# Designing an antibody against an Enterobacterales prophage protein

An arginine juts from a helix of this Enterobacterales prophage protein, just where the heavy and light chains of an antibody Fv both reach it. Beside it lies a hydrophobic patch with a rim of mostly acidic residues.

The target sequence: MDKLTPCEVADVLFNLSRMLEVAQMLICDPEGEDIGYELLGFAQQRAAKAANNIEGVNYARTAA

The starting antibody: VH: DVQLQESGPGLVKPSQSLSLTCSVTGYSDDILYLWSWIRQFPGNKLEWMGYILGDRWTKFNPSLKSRFSITRDTSKNQFFLKLNSVTTEDTATYYCTRMEVDLMAIAFWGQGTSVTVSS VL: DIQLTQTTSSLSASLGDRVTISCRASQDADRSLNWYQQKPDGTVKLLIYYTSRLHSGVPSRFTASGSGRDYSLAISNLEQEDIATYFCQQDYKLLLTFGGGTKLEIK

Folding the sequences together gives this model.
């Protein structure tokens, strides 16, 4: 799997923000609640996949 | 590849109901898409009519005053427009579209089908 | 609802020109503003979403910007295939409205 560039990370964050907005509106609608939670699940999966594939990210901690 | 194709009558008499079908080719089983109808009046004005998510959650343009409904048959990969009590003001080109939830933009448009409401 | 106004309904330009098409919202659209191209045959394509993001496959000579109520689409190095009508559209609160369109002709 190819690593995500910073621009691709920004796109993923944008995509997530749009999905979350729609999910919030669905959850507040009795007819849309179950689909809203399903959409949240897709957003969660996409976020987790992206977090594991970010190009050039190294967690740097101060050495002891 | 996703393609959308409208089908239905090109001529409808006033006071009757307009029914259109959108046939979708390609893979589209998830809930990342809002399936919508948009119409374009003579003079180029575009109007969003409504959309459906999955097969049961809908939102409509308030201007249609409950005359409009949309349904979807996921097994046939089709969704449908019904517009009741039409008048000559409903004469337009009707587009079926797919709106990408993760963009909140309409990335796929059908070719459009012309509908005339006339006696 | 947010109403969108494209004050220029038609404009003419020459090949190679740069043109700018404006769209003004009746209230803050919160950058939820998209642009579409409709060719003379009726074919519609997404160009720009969320103010300035270029859709896949759209030439980089298309750019866009804006905030609040004021948005614009710019086309550089005009080509013959750019003959079309351009519409802005907003999706704030999941209610969609379109601008009246701006028809571009190449003279």
């Amino acid at each position: 799997m190819d690593k995500l560039t910073p621009c691709e990370v920004a796109d993923v964050l944008f995509n997530l923000s749009r999905m979350l907005e729609v999910a919030q509106m669905l959850i507040c609608d009795p007819e849309g609640e179950d689909i809203g939670y399903e959409l949240l699940g897709f957003a969660q999966q996409r976020a987790a996949k992206a977090a594991n594939n970010i190009e050039g990210v190294n967690y740097a901690r101060t050495a002891a | 590849d996703v393609q959308l194709q409208e089908s239905g009558p090109g001529l409808v008499k006033p006071s009757q109901s307009l029914s259109l079908t959108c046939s979708v080719t390609g893979y589209s089983d998830d809930i990342l898409y809002l399936w919508s109808w948009i119409r374009q009046f003579p003079g180029n004005k575009l109007e969003w009519m409504g959309y459906i998510l999955g097969d049961r959650w809908t939102k409509f343009n308030p201007s249609l005053k409950s005359r409009f409904s949309i349904t979807r048959d996921t097994s046939k990969n089709q969704f449908f427009l019904k517009l009741n009590s039409v008048t000559t003001e409903d004469t337009a080109t009707y587009y079926c579209t797919r709106m990408e939830v993760d963009l909140m933009a309409i990335a796929f448009w059908g070719q459009g089908t012309s509908v005339t409401v006339s006696s | 609802d947010i109403q969108l106004t494209q004050t220029t309904s038609s404009l003419s330009a020459s090949l190679g020109d740069r043109v700018t098409i404006s769209c003004r919202a009746s209230q803050d659209a919160d950058r939820s503003l998209n642009w579409y191209q409709q060719k003379p045959d009726g074919t519609v394509k997404l160009l720009i979403y969320y103010t300035s993001r270029l859709h896949s496959g759209v030439p980089s000579r298309f750019t866009a910007s804006g905030s609040g109520r004021d948005y614009s689409l710019a086309i550089s190095n005009l080509e013959q295939e750019d003959i079309a009508t351009y519409f802005c559209q907003q999706d704030y609160k999941l209610l969609l409205t379109f601008g009246g369109g701006t028809k571009l002709e190449i003279k």

Residues are numbered sequentially along each chain. The structures here are computed, and so is every shift in binding; none comes from an experiment.

The arginine is target R18, met at the start by heavy M104, light S32 and light Y50. Heavy V101 rests on target M19, V22 and L39, while CDR-H1 reaches target F42 and CDR-H2 covers target L26 and I35. Light Y49, Y50 and R53 gather around target F14. Each mutant carries one replacement and is compared with the template, the best design so far.

1. Heavy L32I leaves predicted binding essentially unchanged. The leucine, in CDR-H1, only grazes target M19, L39, F42 and R46. Isoleucine branches closer to the backbone and settles against F42, while light L94 picks up target V22. This reshuffling of hydrophobic contacts brings no clear benefit, so the starting antibody remains the template.

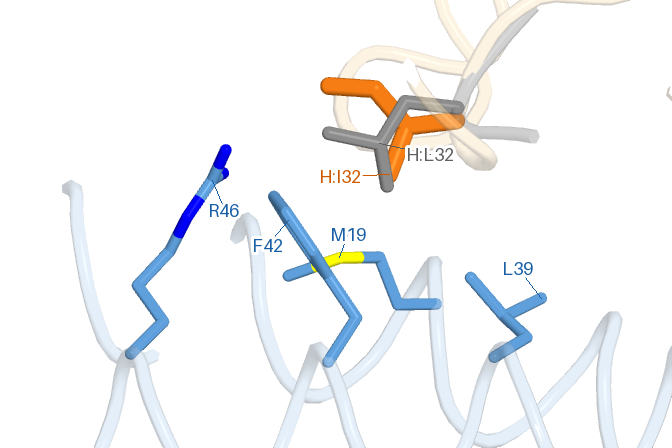
Heavy L32I, with the old side chain in gray, the new one in orange, and target M19, L39, F42 and R46 in blue. Only one of the repeated predictions is pictured each time, with dashes for its possible hydrogen bonds; the text goes by what most predictions agree on, which may be fewer bonds.

2. With heavy M104E, predicted binding is about the same. In CDR-H3, methionine lies against target R18 and V22. Glutamate forms a salt bridge with R18 but gives up V22 and comes close to the negative charge of target E21. Light S32 also loses its hydrogen bond to R18, and light L94 gains V22. The gains and costs may cancel, and methionine stays.

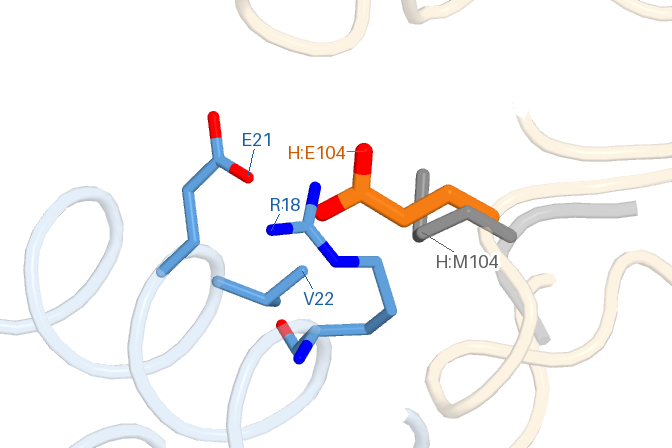
Heavy M104E beside target R18, E21 and V22.

3. Heavy W57E sharply reduces predicted binding. The CDR-H2 tryptophan covers target L26 and G32 and donates a hydrogen bond to target D29. The mutant has no reliable bound structure, so its contacts cannot be read. A likely explanation is that glutamate removes a broad packing surface and brings negative charge toward target D29 and E31. The replacement is dropped.

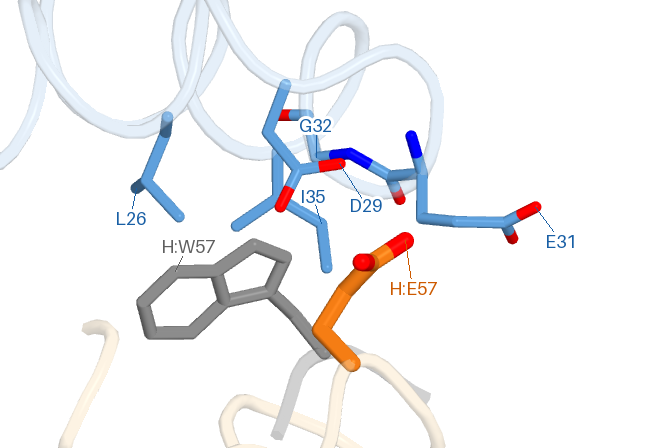
Heavy W57E laid onto the template's pose, with target L26, D29, E31, G32 and I35.

4. For heavy D102S, predicted binding hardly moves. The CDR-H3 aspartate touches target N15 and M19, makes a backbone hydrogen bond to N15, and forms a salt bridge with target R46. Serine keeps everything but the bridge, which suggests that this charge pair adds little overall. The template retains aspartate.

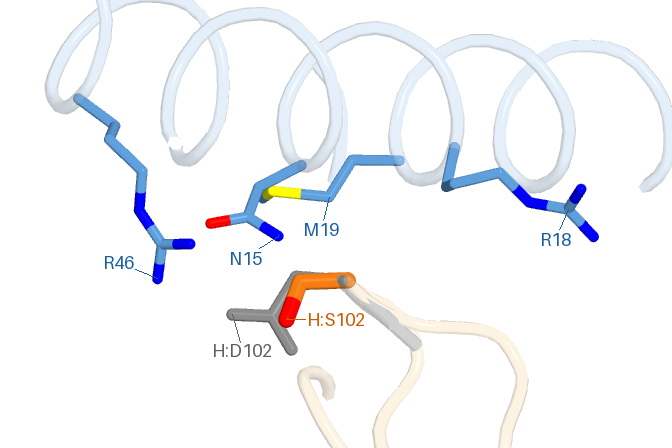
Heavy D102S among target N15, R18, M19 and R46.

5. Heavy V101E gives greatly reduced predicted binding. Valine, in CDR-H3, nestles against target M19, V22 and L39, whereas the glutamate mutant cannot be placed on the target with confidence. Burying a carboxylate among nonpolar side chains means stripping away its water for little return, which probably accounts for the loss. Valine stays.

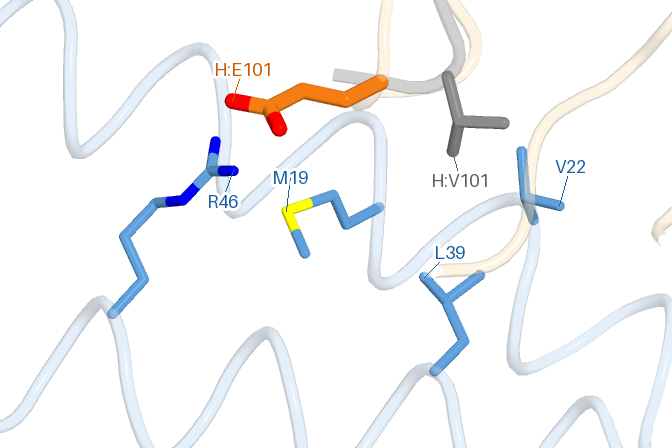
Heavy V101E overlaid on the template's pose, near target M19, V22, L39 and R46.

6. Heavy D102G removes a side chain altogether, and predicted binding is effectively unchanged. Glycine keeps the backbone hydrogen bond to target N15 but loses the packing on target N15 and M19 and the bridge to target R46. Elsewhere, heavy R56 pairs with target E38, light D91 pairs with target R18, and heavy I31 lets go of target I35. The new salt bridges may compensate, though the serine mutant also suggests that aspartate is dispensable. Glycine is not adopted.

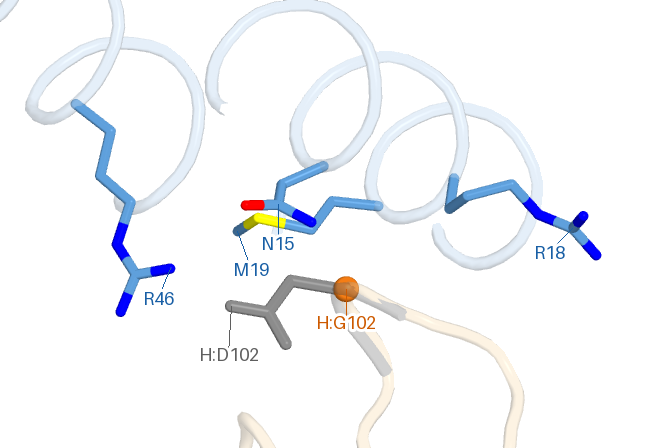
Heavy D102G with target N15, R18, M19 and R46.

7. With heavy L53V, predicted binding is reduced. Leucine reaches from CDR-H2 to target L26 and I35, while the shorter valine merely brushes I35. Heavy I31 also loses its contact with target E38, although light L94 gains target V22. Hydrophobic character alone seems insufficient here without the length to span the gap, and the template keeps leucine.

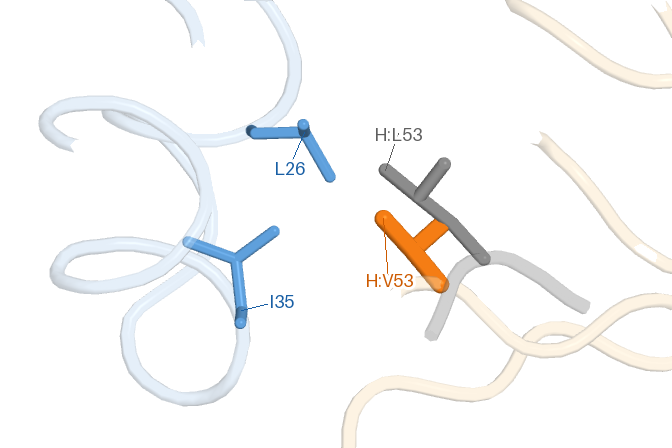
Heavy L53V facing target L26 and I35.

8. Light Y50F makes no real difference to predicted binding. Either ring in this CDR-L2 position leans on target F14 and R18, and the mutant also shows a salt bridge from heavy R56 to target E38. The tyrosine's hydroxyl appears unnecessary, but removing it offers no advantage, so it remains.

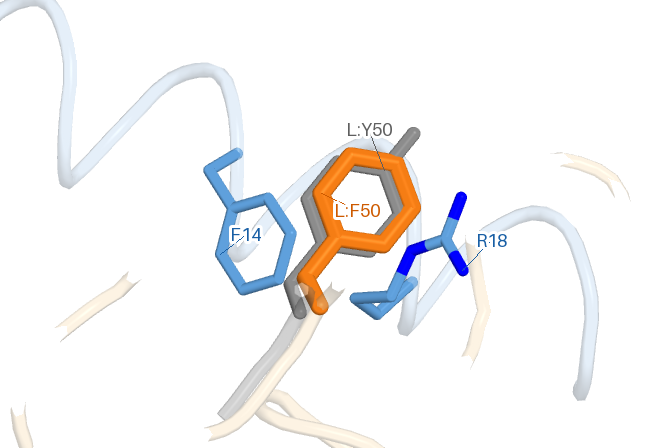
Light Y50F next to target F14 and R18.

9. After light K93L, predicted binding stays roughly level. Lysine in CDR-L3 only skims target M25, and leucine does the same, while neighboring light L94 gains target V22. A hydrophobic side chain presumably earns little when so little of it meets the target. The replacement is set aside.

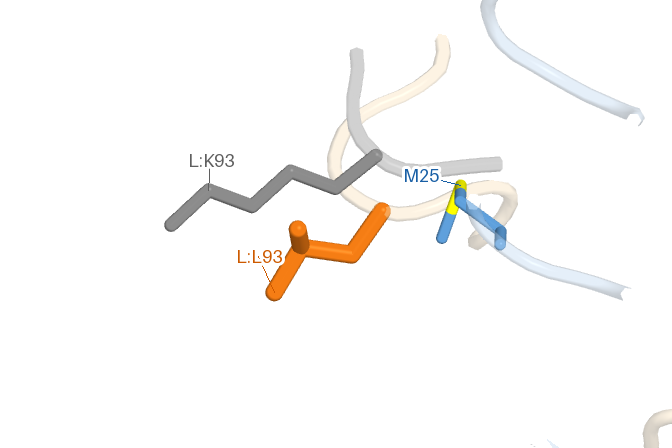
Light K93L near target M25.

10. Heavy L103D reduces predicted binding by a wide margin. This CDR-H3 leucine makes only glancing contact with target F14, N15 and R18, yet the aspartate mutant has no dependable bound arrangement. Those contacts do not explain so large an effect. Leucine may support the loop's shape, or a charge may be poorly tolerated here. The template is left as it is.

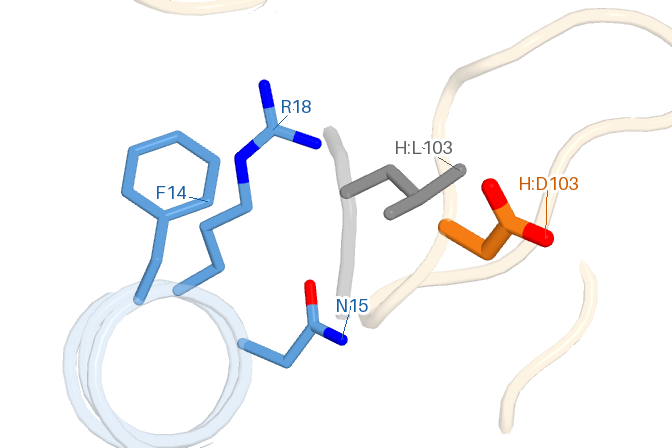
Heavy L103D placed on the template's pose, with target F14, N15 and R18.

11. With heavy W57Y, predicted binding is improved. Tyrosine preserves the tryptophan's contacts with target L26 and G32 and its hydrogen bond to target D29, and adds packing against target D29, E31 and I35. Heavy R56 also bridges to target E38, and light L94 reaches target V22, but both contacts appear in mutants that bring no gain. The likelier cause is a closer fit by the smaller ring, which, unlike glutamate, is still aromatic and able to donate a hydrogen bond. This mutant becomes the template.

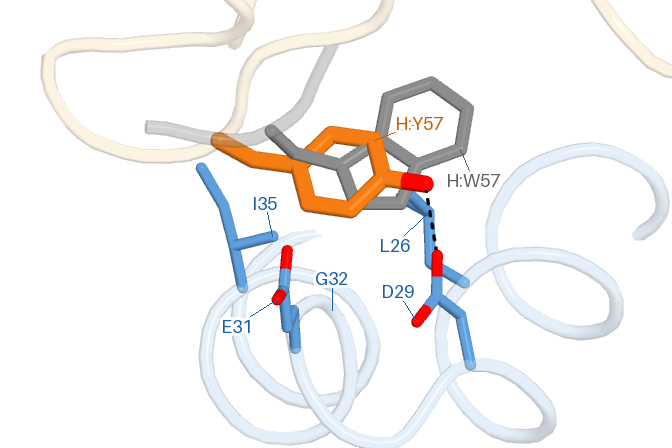
Heavy W57Y alongside target L26, D29, E31, G32 and I35.

12. Heavy L32E leaves predicted binding about where it is. In the new template, leucine rests on target F42. Glutamate holds that contact and adds a salt bridge to target R46, which may only repay the cost of partly shielding its charge from water. As with isoleucine, the position proves tolerant, and leucine is retained.

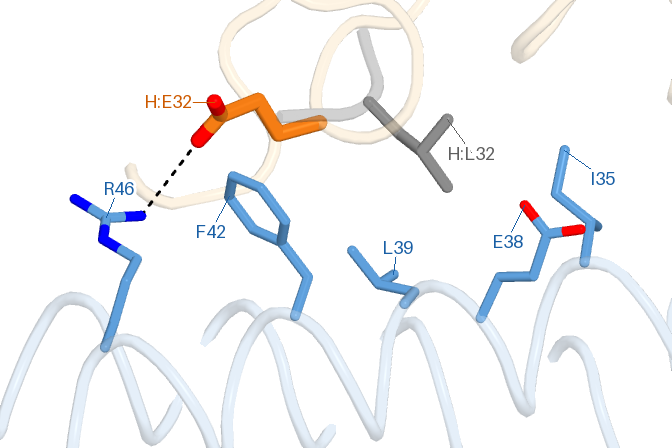
Heavy L32E with target I35, E38, L39, F42 and R46.

13. For light D91E, predicted binding is practically unchanged. Aspartate in CDR-L3 scarcely reaches target R18, and the longer glutamate forms a salt bridge with it. Meanwhile light S32 loses its hydrogen bond to R18, and heavy I31 gains contact with target L39. As with heavy M104E, the arginine seems to trade one partner for another. The replacement is not carried forward.

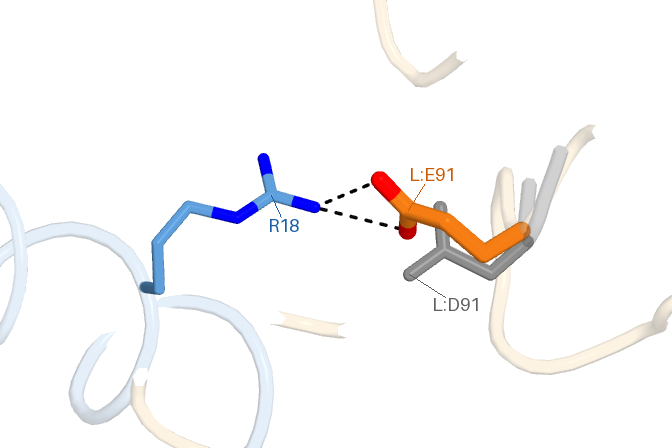
Light D91E beside target R18.

14. Heavy V101Q leaves predicted binding severely reduced. Valine's seat on target M19, V22 and L39 gives way to a complex too uncertain to interpret. Glutamine is neutral, so charge alone is unlikely to explain the earlier glutamate result. Both side chains are longer and more polar than valine, and either property could disturb this spot. The template keeps valine.

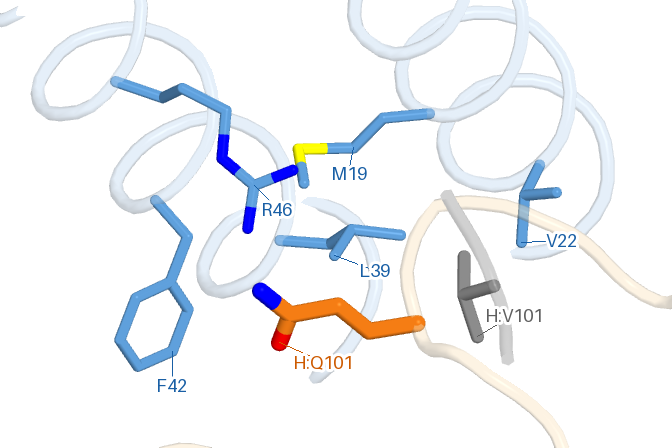
Heavy V101Q superimposed on the template's pose, with target M19, V22, L39, F42 and R46.

15. With light L94A, predicted binding holds about steady. The CDR-L3 leucine touches target V22 and M25. Alanine keeps only M25, while heavy I31 gains target L39. The contact between light L94 and V22 therefore looks minor, consistent with its coming and going in other mutants. Leucine remains in the template.

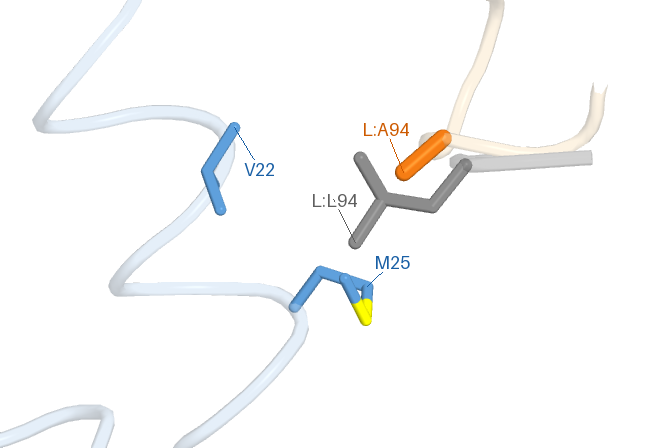
Light L94A facing target V22 and M25.

16. Light D30R improves predicted binding. The CDR-L1 aspartate has no consistent contact with the target, whereas arginine extends to form a salt bridge with target E21. Its length and positive charge suit this acidic edge, and the benefit plausibly comes from adding a partner without displacing an existing one. The replacement joins heavy W57Y in the template.

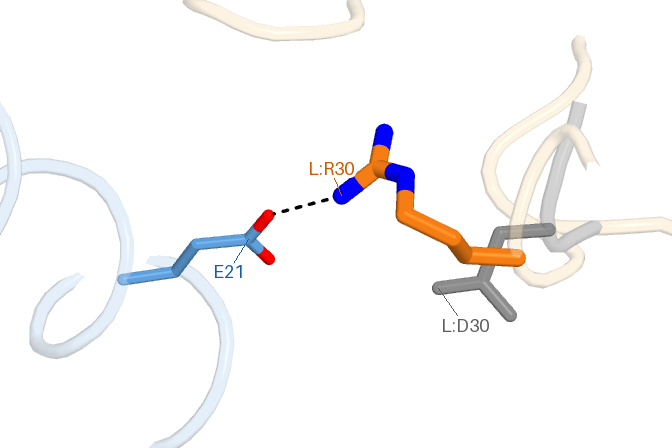
Light D30R near target E21.

17. Heavy V101I leaves predicted binding much the same. Isoleucine sits on target M19, V22 and L39 just as valine does. There is apparently room for another carbon, which points to polarity as the likelier problem with glutamate and glutamine, though branching may matter too. Valine is kept.

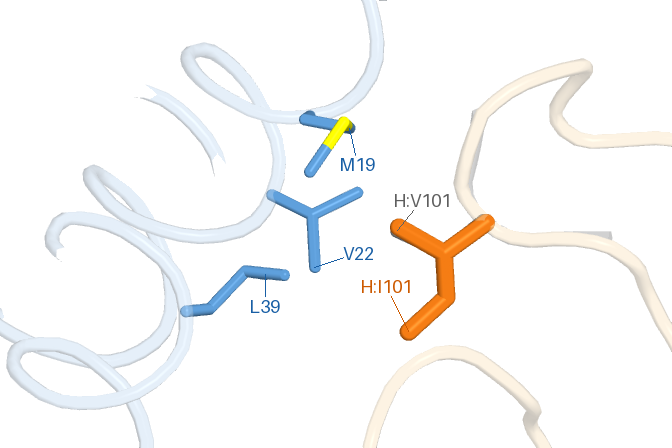
Heavy V101I against target M19, V22 and L39.

The best design overall is heavy W57Y / light D30R. Its predicted binding is improved over the starting antibody, and its interface is modelled with moderate confidence.

Its sequence: VH: DVQLQESGPGLVKPSQSLSLTCSVTGYSDDILYLWSWIRQFPGNKLEWMGYILGDRYTKFNPSLKSRFSITRDTSKNQFFLKLNSVTTEDTATYYCTRMEVDLMAIAFWGQGTSVTVSS VL: DIQLTQTTSSLSASLGDRVTISCRASQDARRSLNWYQQKPDGTVKLLIYYTSRLHSGVPSRFTASGSGRDYSLAISNLEQEDIATYFCQQDYKLLLTFGGGTKLEIK

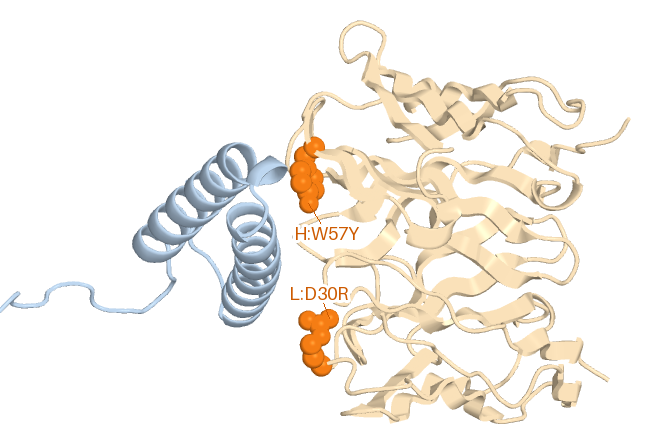
The whole final complex, with the target in pale blue, the antibody in pale orange, and the side chains from heavy W57Y / light D30R as orange spheres.

Against this target, the predictions favor a hydrophobic center with well-matched polar partners at its edge. Heavy 101 suits a branched, nonpolar side chain, valine or isoleucine, against target M19, V22 and L39. Heavy 53 prefers the reach of leucine toward target L26 and I35. Heavy 57 calls for an aromatic ring that can hydrogen-bond to target D29, with tyrosine ahead of tryptophan, and light 30 benefits from an arginine facing target E21.

Heavy 32, 102 and 104 and light 50, 91, 93 and 94 accept the replacements tried, and extra salt bridges to target R18 or R46 bring no clear predicted gain. The changes to avoid are glutamate or glutamine at heavy 101, glutamate at heavy 57, shortening heavy 53 to valine, and aspartate at heavy 103, where the predictions favor leucine despite its slight contact with the target.